# Swaps in a minibinder against a PCRF domain-containing protein

The target is a PCRF domain-containing protein from Nitrospirota.

Target sequence: MDNEDSNVRQLIGEITALVTALPPALERRAAEIEANGKDSDMVDKLMKGADVMRDSGHVYVTWARHYAGLSEGNTEDINEAEFSV

Starting binder: MSKLLKELIFLRDQAEATINDIIAKAESGELEIVEEPGEGPEIISIEDFKKMIEFGNALSDTIDVLAKEQ

Computed backbone of the complex, before any changes:
Amino acid sequence: MDNEDSNVRQLIGEITALVTALPPALERRAAEIEANGKDSDMVDKLMKGADVMRDSGHVYVTWARHYAGLSEGNTEDINEAEFSV
Amino acid sequence: MSKLLKELIFLRDQAEATINDIIAKAESGELEIVEEPGEGPEIISIEDFKKMIEFGNALSDTIDVLAKEQ
């Protein structure tokens, strides 16, 4: 029964997608507010939030993967061939 | 409530749960917070832990900003 492994993978996938998509979504919202000539303080705060999330989000995702047990010996083939730096 | 705000709240709740669990495990000795860079289910560097806290704080601040717009 691998239902819990599947649920964990799906949760991590959802978290990763959000960490990737949220910074540009916040910037888009800030641009909409700025275009309406409103609240430059809110624009600055949304842009700052996007920057912090972009910078720190990768650390959270990496740790969430490790904590969620993706190291259970089921190698994802993270593809060291693709990771040829 | 907007989709953007719902997504932020979901992620904030996940980050807070993770941070609280790390604190609990550090207090019980099941996990070590260390000064040197490192990763693993039983260790986290202090720098990475601080970044995770920054991430959670940014989510909370952004939620507050968008909630005022609503």

Every structure and every shift in binding here comes from computation, not experiment.

## Step 1: Q14D, P41M, I43M

Binder Gln14 touches target Ile15 and has a backbone hydrogen bond with Tyr60. Binder Pro41 lacks steady contact, and Ile43 grazes target Trp63. What do these swaps do?

Prediction: They are tolerated, with binding modelled as about equal, so the start remains the working design. Asp14 hydrogen-bonds to target Tyr60 and Met41 reaches target Trp63 and His66, but other packing on Tyr60 disappears, perhaps cancelling the gain.

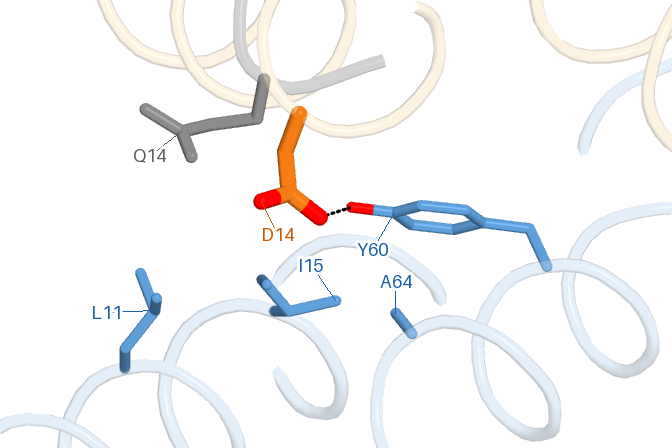
Q14D near target Ile15 and Tyr60, with the old side chain gray, the new one orange and target residues blue. Dashes in these pictures mark polar contacts in a single prediction; the discussion ignores those that don't recur across predictions.

## Step 2: F10Y, L66R

Binder Phe10 lies against target Leu11 and Leu18, and Leu66 against target Leu46. How do tyrosine and arginine fare?

Prediction: The variant is predicted to bind far worse. The pose changes, leaving Tyr10 without a steady partner and Arg66 brushing target Glu4. Polar groups probably suit these leucine patches poorly.

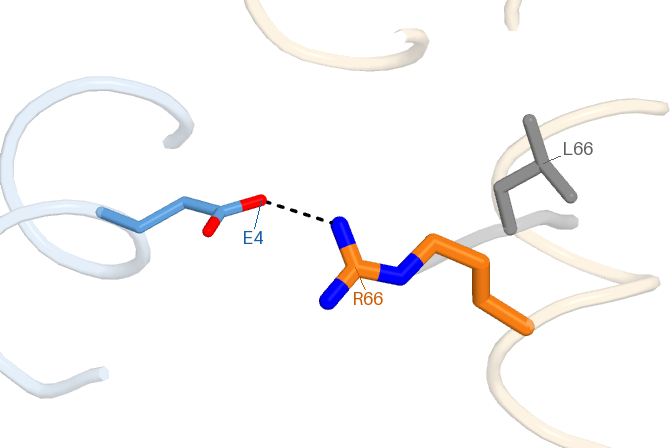
L66R near target Glu4, with the old binder laid onto the new pose.

## Step 3: E7I, F10E, L59P

Binder Glu7 touches target Leu18, Phe10 meets target Leu11 and Leu18, and Leu59 meets target Met53. What follows from swapping all three?

Prediction: Binding is far less likely, by the model, which finds no reliable placement. Proline may disrupt the second helix, and Glu10 would put charge against leucines.

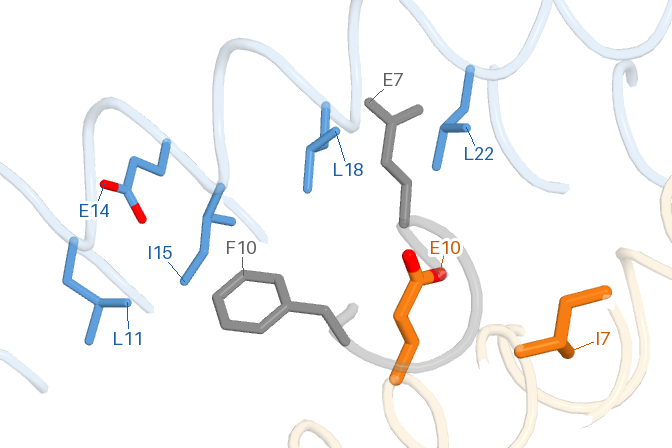
F10E and E7I near target Leu11 and Leu18, overlaid on the earlier pose.

## Step 4: D21E, S60I, T62V

Binder Asp21 hydrogen-bonds to target Tyr67, Ser60 has no steady partner, and Thr62 contacts target Leu26 and Met53. How does binding respond?

Prediction: This variant is predicted to bind better and becomes the working design. Glu21 rests on target Tyr67 without the hydrogen bond, Ile60 stays unengaged, and Val62 meets target Leu26 and Leu46. Trading threonine's hydroxyl for a methyl plausibly suits those leucines, though no swap is tested alone.

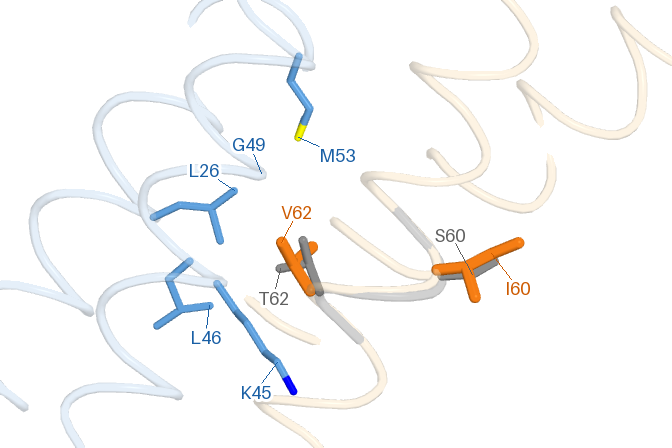
T62V and S60I with target Leu26, Leu46 and Met53.

## Step 5: E42T, F55M

Binder Glu42, in a loop, lacks steady contact, while Phe55 covers target Met53, Ser56, Gly57 and Tyr60. What happens on replacing them?

Prediction: The pair is predicted to be damaging. Thr42 finds no partner, and Met55 loses target Met53. A flat ring may cover the surface at target Gly57 better than a flexible chain.

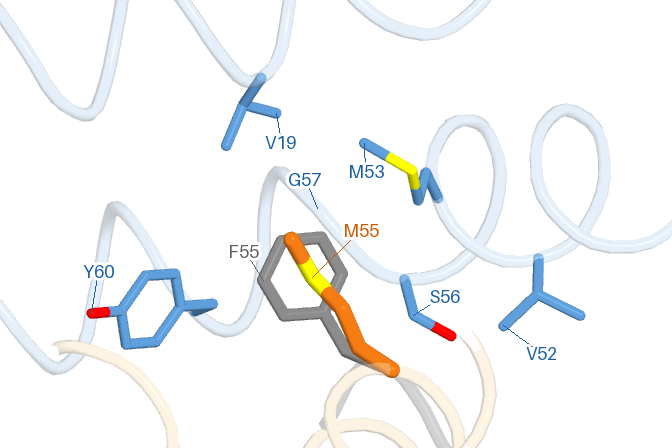
F55M beside target Met53, Ser56, Gly57 and Tyr60.

## Step 6: E42L, M52A, A67E

Binder Met52 touches target Val59, Tyr60 and Trp63, whereas binder Glu42 and Ala67 hold no steady contacts. What is the effect?

Prediction: Modelled binding is worse. Leu42 skims target His66, and neither Ala52 nor Glu67 engages the target. Alanine is probably too short to reach the aromatic patch.

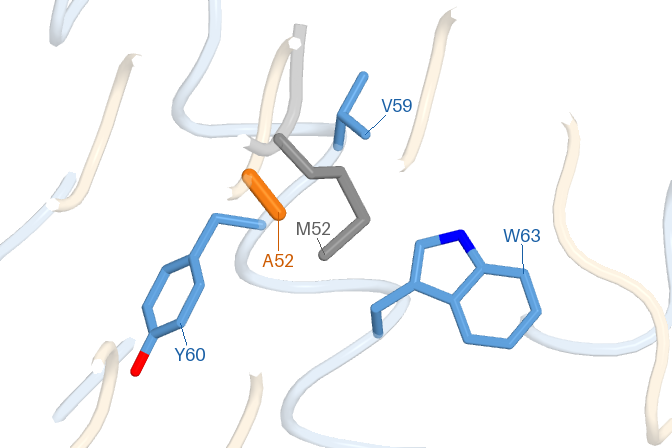
M52A facing target Val59, Tyr60 and Trp63.

## Step 7: L8V, T18L

On the binder's first helix, Leu8 contacts target Leu22 and Leu26, and Thr18 contacts target Tyr60 and Trp63. What does resizing both do?

Prediction: By the model, this design is less likely to bind. Leu18 adds target Ala64 and Tyr67, while Val8 loses target Leu26. That loss, or crowding by Leu18, may outweigh the added contacts.

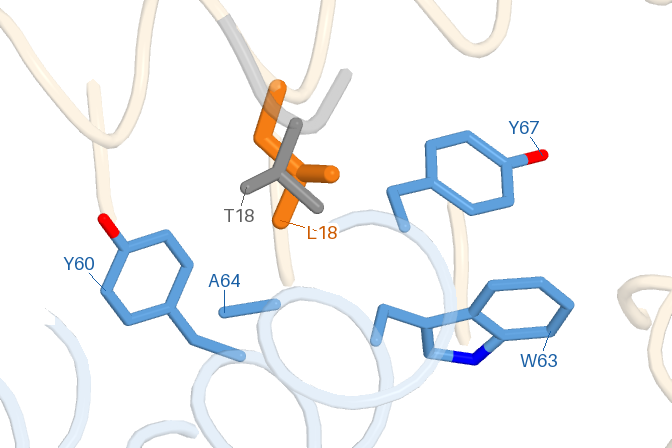
T18L among target Tyr60, Trp63, Ala64 and Tyr67.

## Step 8: Q14R, F55K, E69S

Binder Gln14 touches target Ile15, Phe55 covers the patch around target Gly57, and Glu69 meets target Met42. How do these swaps play out?

Prediction: They are predicted to be severely damaging, and no dependable pose emerges. Burying lysine's charge in place of the ring is one likely cause.

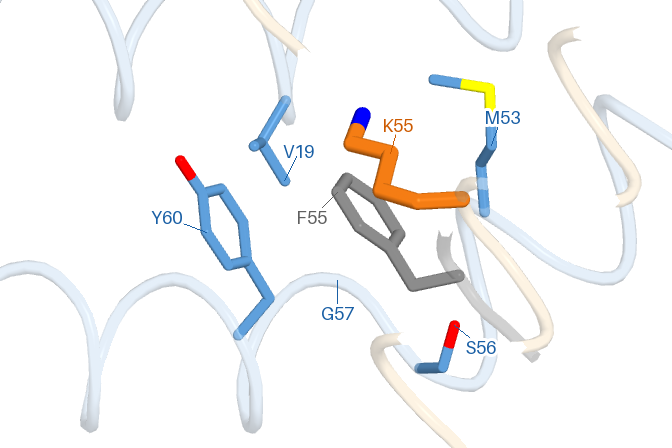
F55K near target Met53, Gly57 and Tyr60, overlaid on the earlier pose.

## Step 9: I22L, L59V, L66N

Binder Ile22 sits against target Trp63 and Tyr67, Leu59 against target Met53, and Leu66 against target Leu46. What should we expect?

Prediction: Far worse binding is predicted, without a trustworthy pose to explain it. Shorter Val59 and polar Asn66 may weaken the second helix's hydrophobic face.

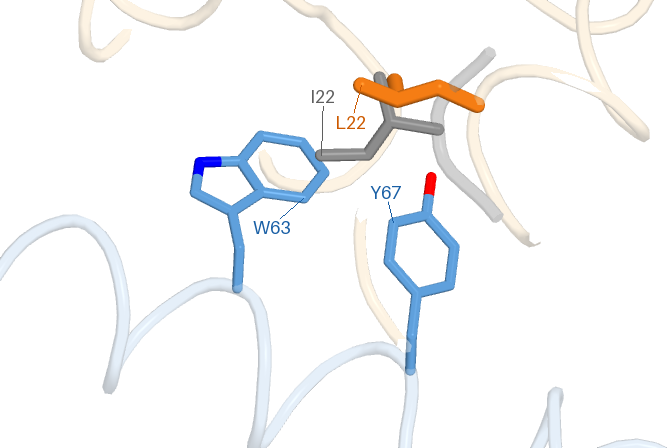
I22L near target Trp63 and Tyr67, overlaid on the earlier pose.

## Step 10: A17G, M52I, E69D

Binder Ala17 lacks steady contact, Met52 touches target Val59, Tyr60 and Trp63, and Glu69 touches target Met42. How does this set fare?

Prediction: It is predicted to be advantageous and enters the working design. Gly17 stays unengaged, Ile52 keeps methionine's partners, and Asp69 adds a salt bridge to target Arg29. That charge pairing may help, though the swaps cannot be separated.

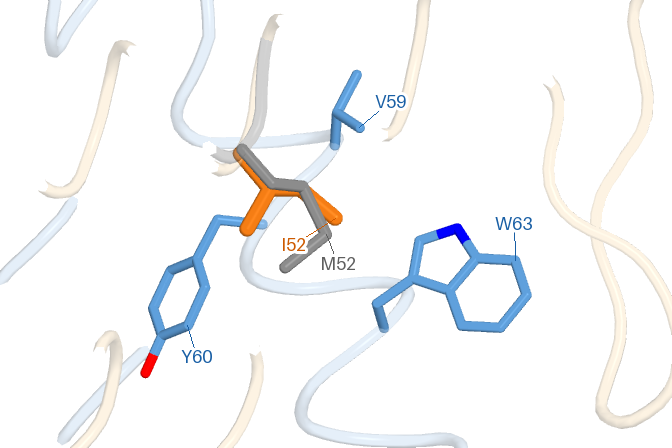
M52I facing target Val59, Tyr60 and Trp63.

## Step 11: E7V, L59F

Binder Glu7 lies along target Leu18 and Leu22, and Leu59 touches target Met53. What do valine and phenylalanine do here?

Prediction: The model makes binding far less likely and cannot place the binder reliably. Phenylalanine may be too bulky. Together with the proline and valine variants, this suggests that position 59 needs leucine's shape.

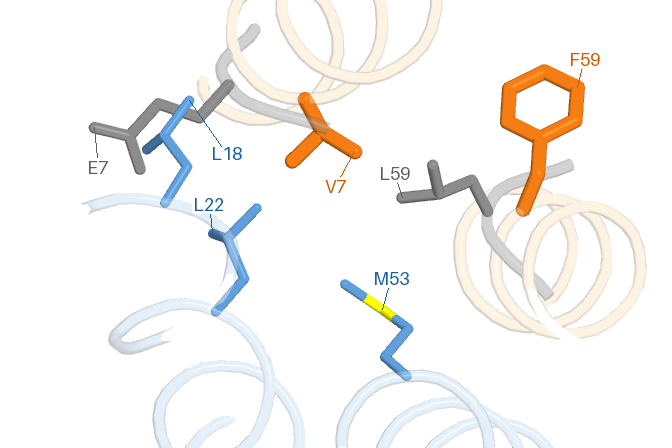
L59F and E7V near target Leu18, Leu22 and Met53, overlaid on the earlier pose.

## Step 12: Q14W, I44Y

Binder Gln14 meets target Ile15, and Ile44, on a strand, meets target Trp63. What happens when both become aromatic?

Prediction: Computed binding is far worse. Yet Trp14 adds target Leu11, and Tyr44 adds target Tyr67 and a hydrogen bond to His66. The contacts do not explain so large a drop.

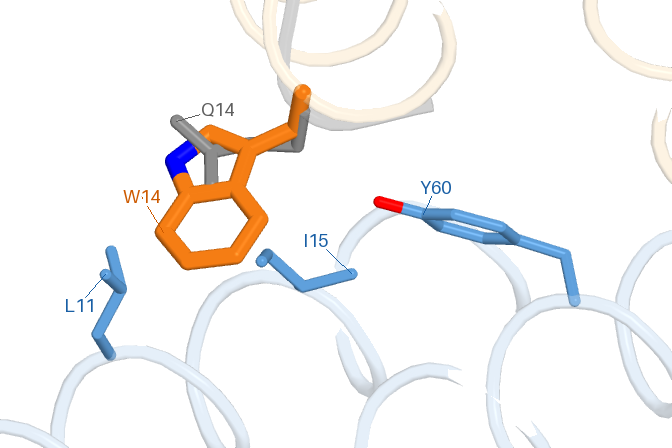
Q14W beside target Leu11, Ile15 and Tyr60.

## Step 13: E21D, K25R, P41K

Binder Glu21 and Lys25 rest on target Tyr67, and Pro41 grazes target His66. Which way does binding move?

Prediction: The variant is predicted to bind worse. Asp21 and Arg25 still touch target Tyr67, while Lys41 has no steady partner. These small contact changes offer no clear reason.

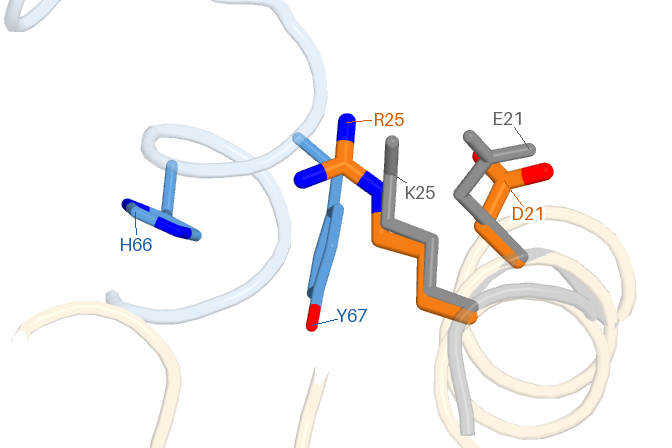
E21D and K25R near target His66 and Tyr67.

## Step 14: F10S, K25Y, D48N

Binder Phe10 contacts target Leu11 and Leu18, Lys25 contacts target Tyr67, and Asp48 contacts target Val59. What results from these swaps?

Prediction: The model finds them damaging. Tyr25 and Asn48 keep the old partners, but Ser10 loses both target leucines, making the missing ring the likeliest cause.

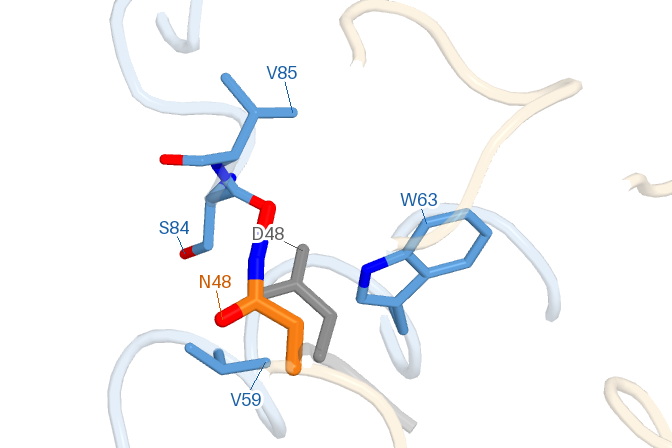
D48N near target Val59 and Trp63.

## Step 15: L11K, F55Y

Binder Leu11 sits among target Ile15, Leu18 and Val19, and Phe55 touches target Val19, Met53, Ser56, Gly57 and Tyr60. How do lysine and tyrosine compare?

Prediction: Binding becomes far less likely, by the model, with no credible pose. Both swaps would probably bury polar groups in a largely nonpolar site.

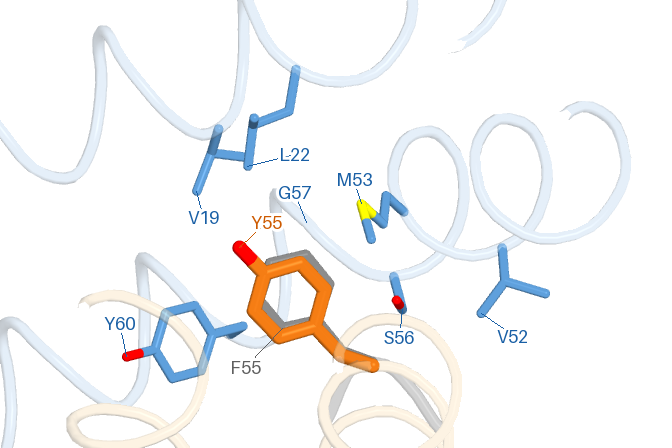
F55Y with target Val19, Met53, Gly57 and Tyr60.

## Step 16: I23R, E54A

Binder Ile23 has no steady partner, and Glu54 only brushes target Val52. What comes of changing them?

Prediction: The pair is predicted to improve binding and joins the working design. Ala54 still brushes target Val52, and Arg23 hydrogen-bonds to the backbone of target Ser84. Binder Arg12 also gains bonds to the backbone of target Asp77 and Ile78. The added positive charge may help attract the target's acidic tail.

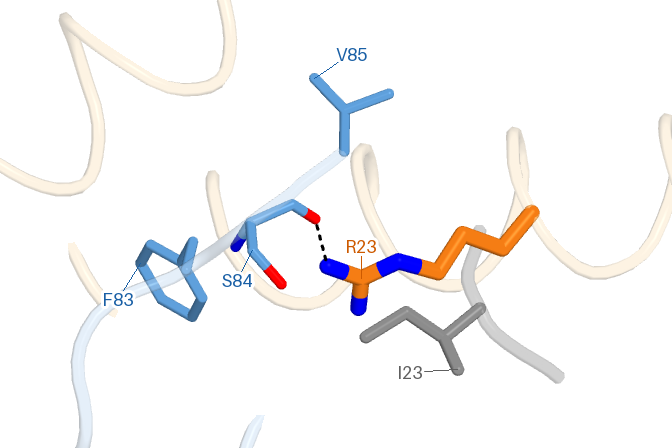
I23R beside target Phe83, Ser84 and Val85.

## Step 17: G17A, I60S, D61E

Binder Gly17 skims target Ser71 to Gly73, Ile60 now touches target Glu80, Glu82 and Phe83, and Asp61 sits near like-charged target Glu82. What do these swaps bring?

Prediction: Worse binding is predicted, so the working design stands. Ala17 and Ser60 lack steady contacts, Glu61 grazes target Lys45, and binder Arg12 lets go of the tail. Isoleucine probably gives that tail a surface to settle on.

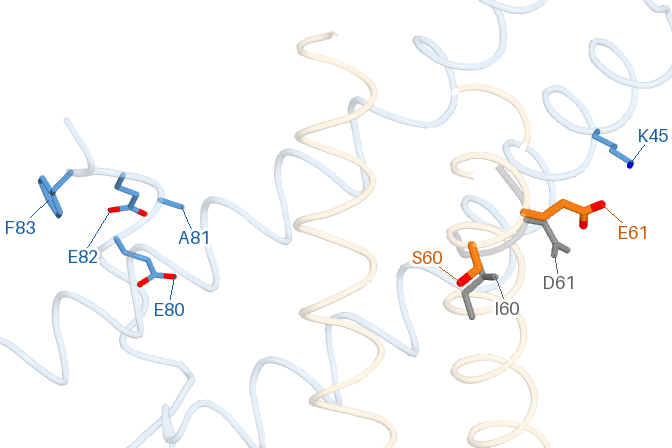
I60S and D61E with target Lys45, Glu80, Glu82 and Phe83.

## The resulting design

The best design carries A17G, D21E, I23R, M52I, E54A, S60I, T62V and E69D. It is predicted to bind far better than the start, with a confidently modelled interface.

Final binder: MSKLLKELIFLRDQAEGTINEIRAKAESGELEIVEEPGEGPEIISIEDFKKIIAFGNALIDVIDVLAKDQ

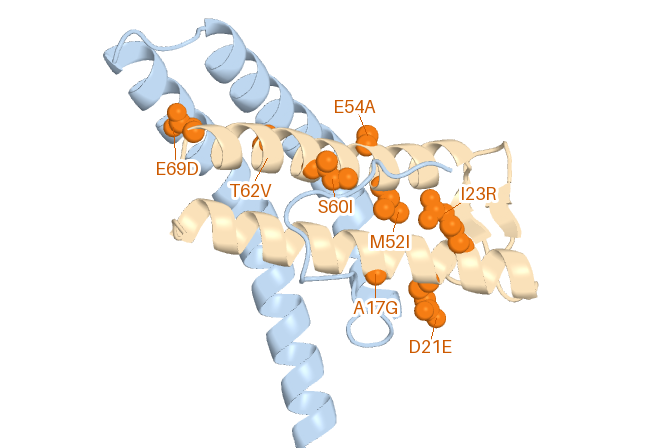
The final complex, with the target pale blue, the binder pale orange and side chains that differ from the start as orange spheres.

## What this target wants

The predictions favor a closely fitted hydrophobic face on both binder helices, although grouped swaps make each position's role an inference. On the first helix, they favor Leu8, Phe10 and Leu11 against the target's leucine-rich stretch. On the second, they favor isoleucine or methionine at 52 against target Tyr60 and Trp63, Phe55 over target Gly57, Leu59 on target Met53, and Val62 and Leu66 on target Leu46.

At the edges, they favor Asp69 paired with target Arg29, and Arg12, Arg23 and Ile60 holding the target's tail. They disfavor polar or charged groups in the hydrophobic face, proline within a helix, shortened anchors, and bulky aromatics at 14 and 44 together, even though those add contacts.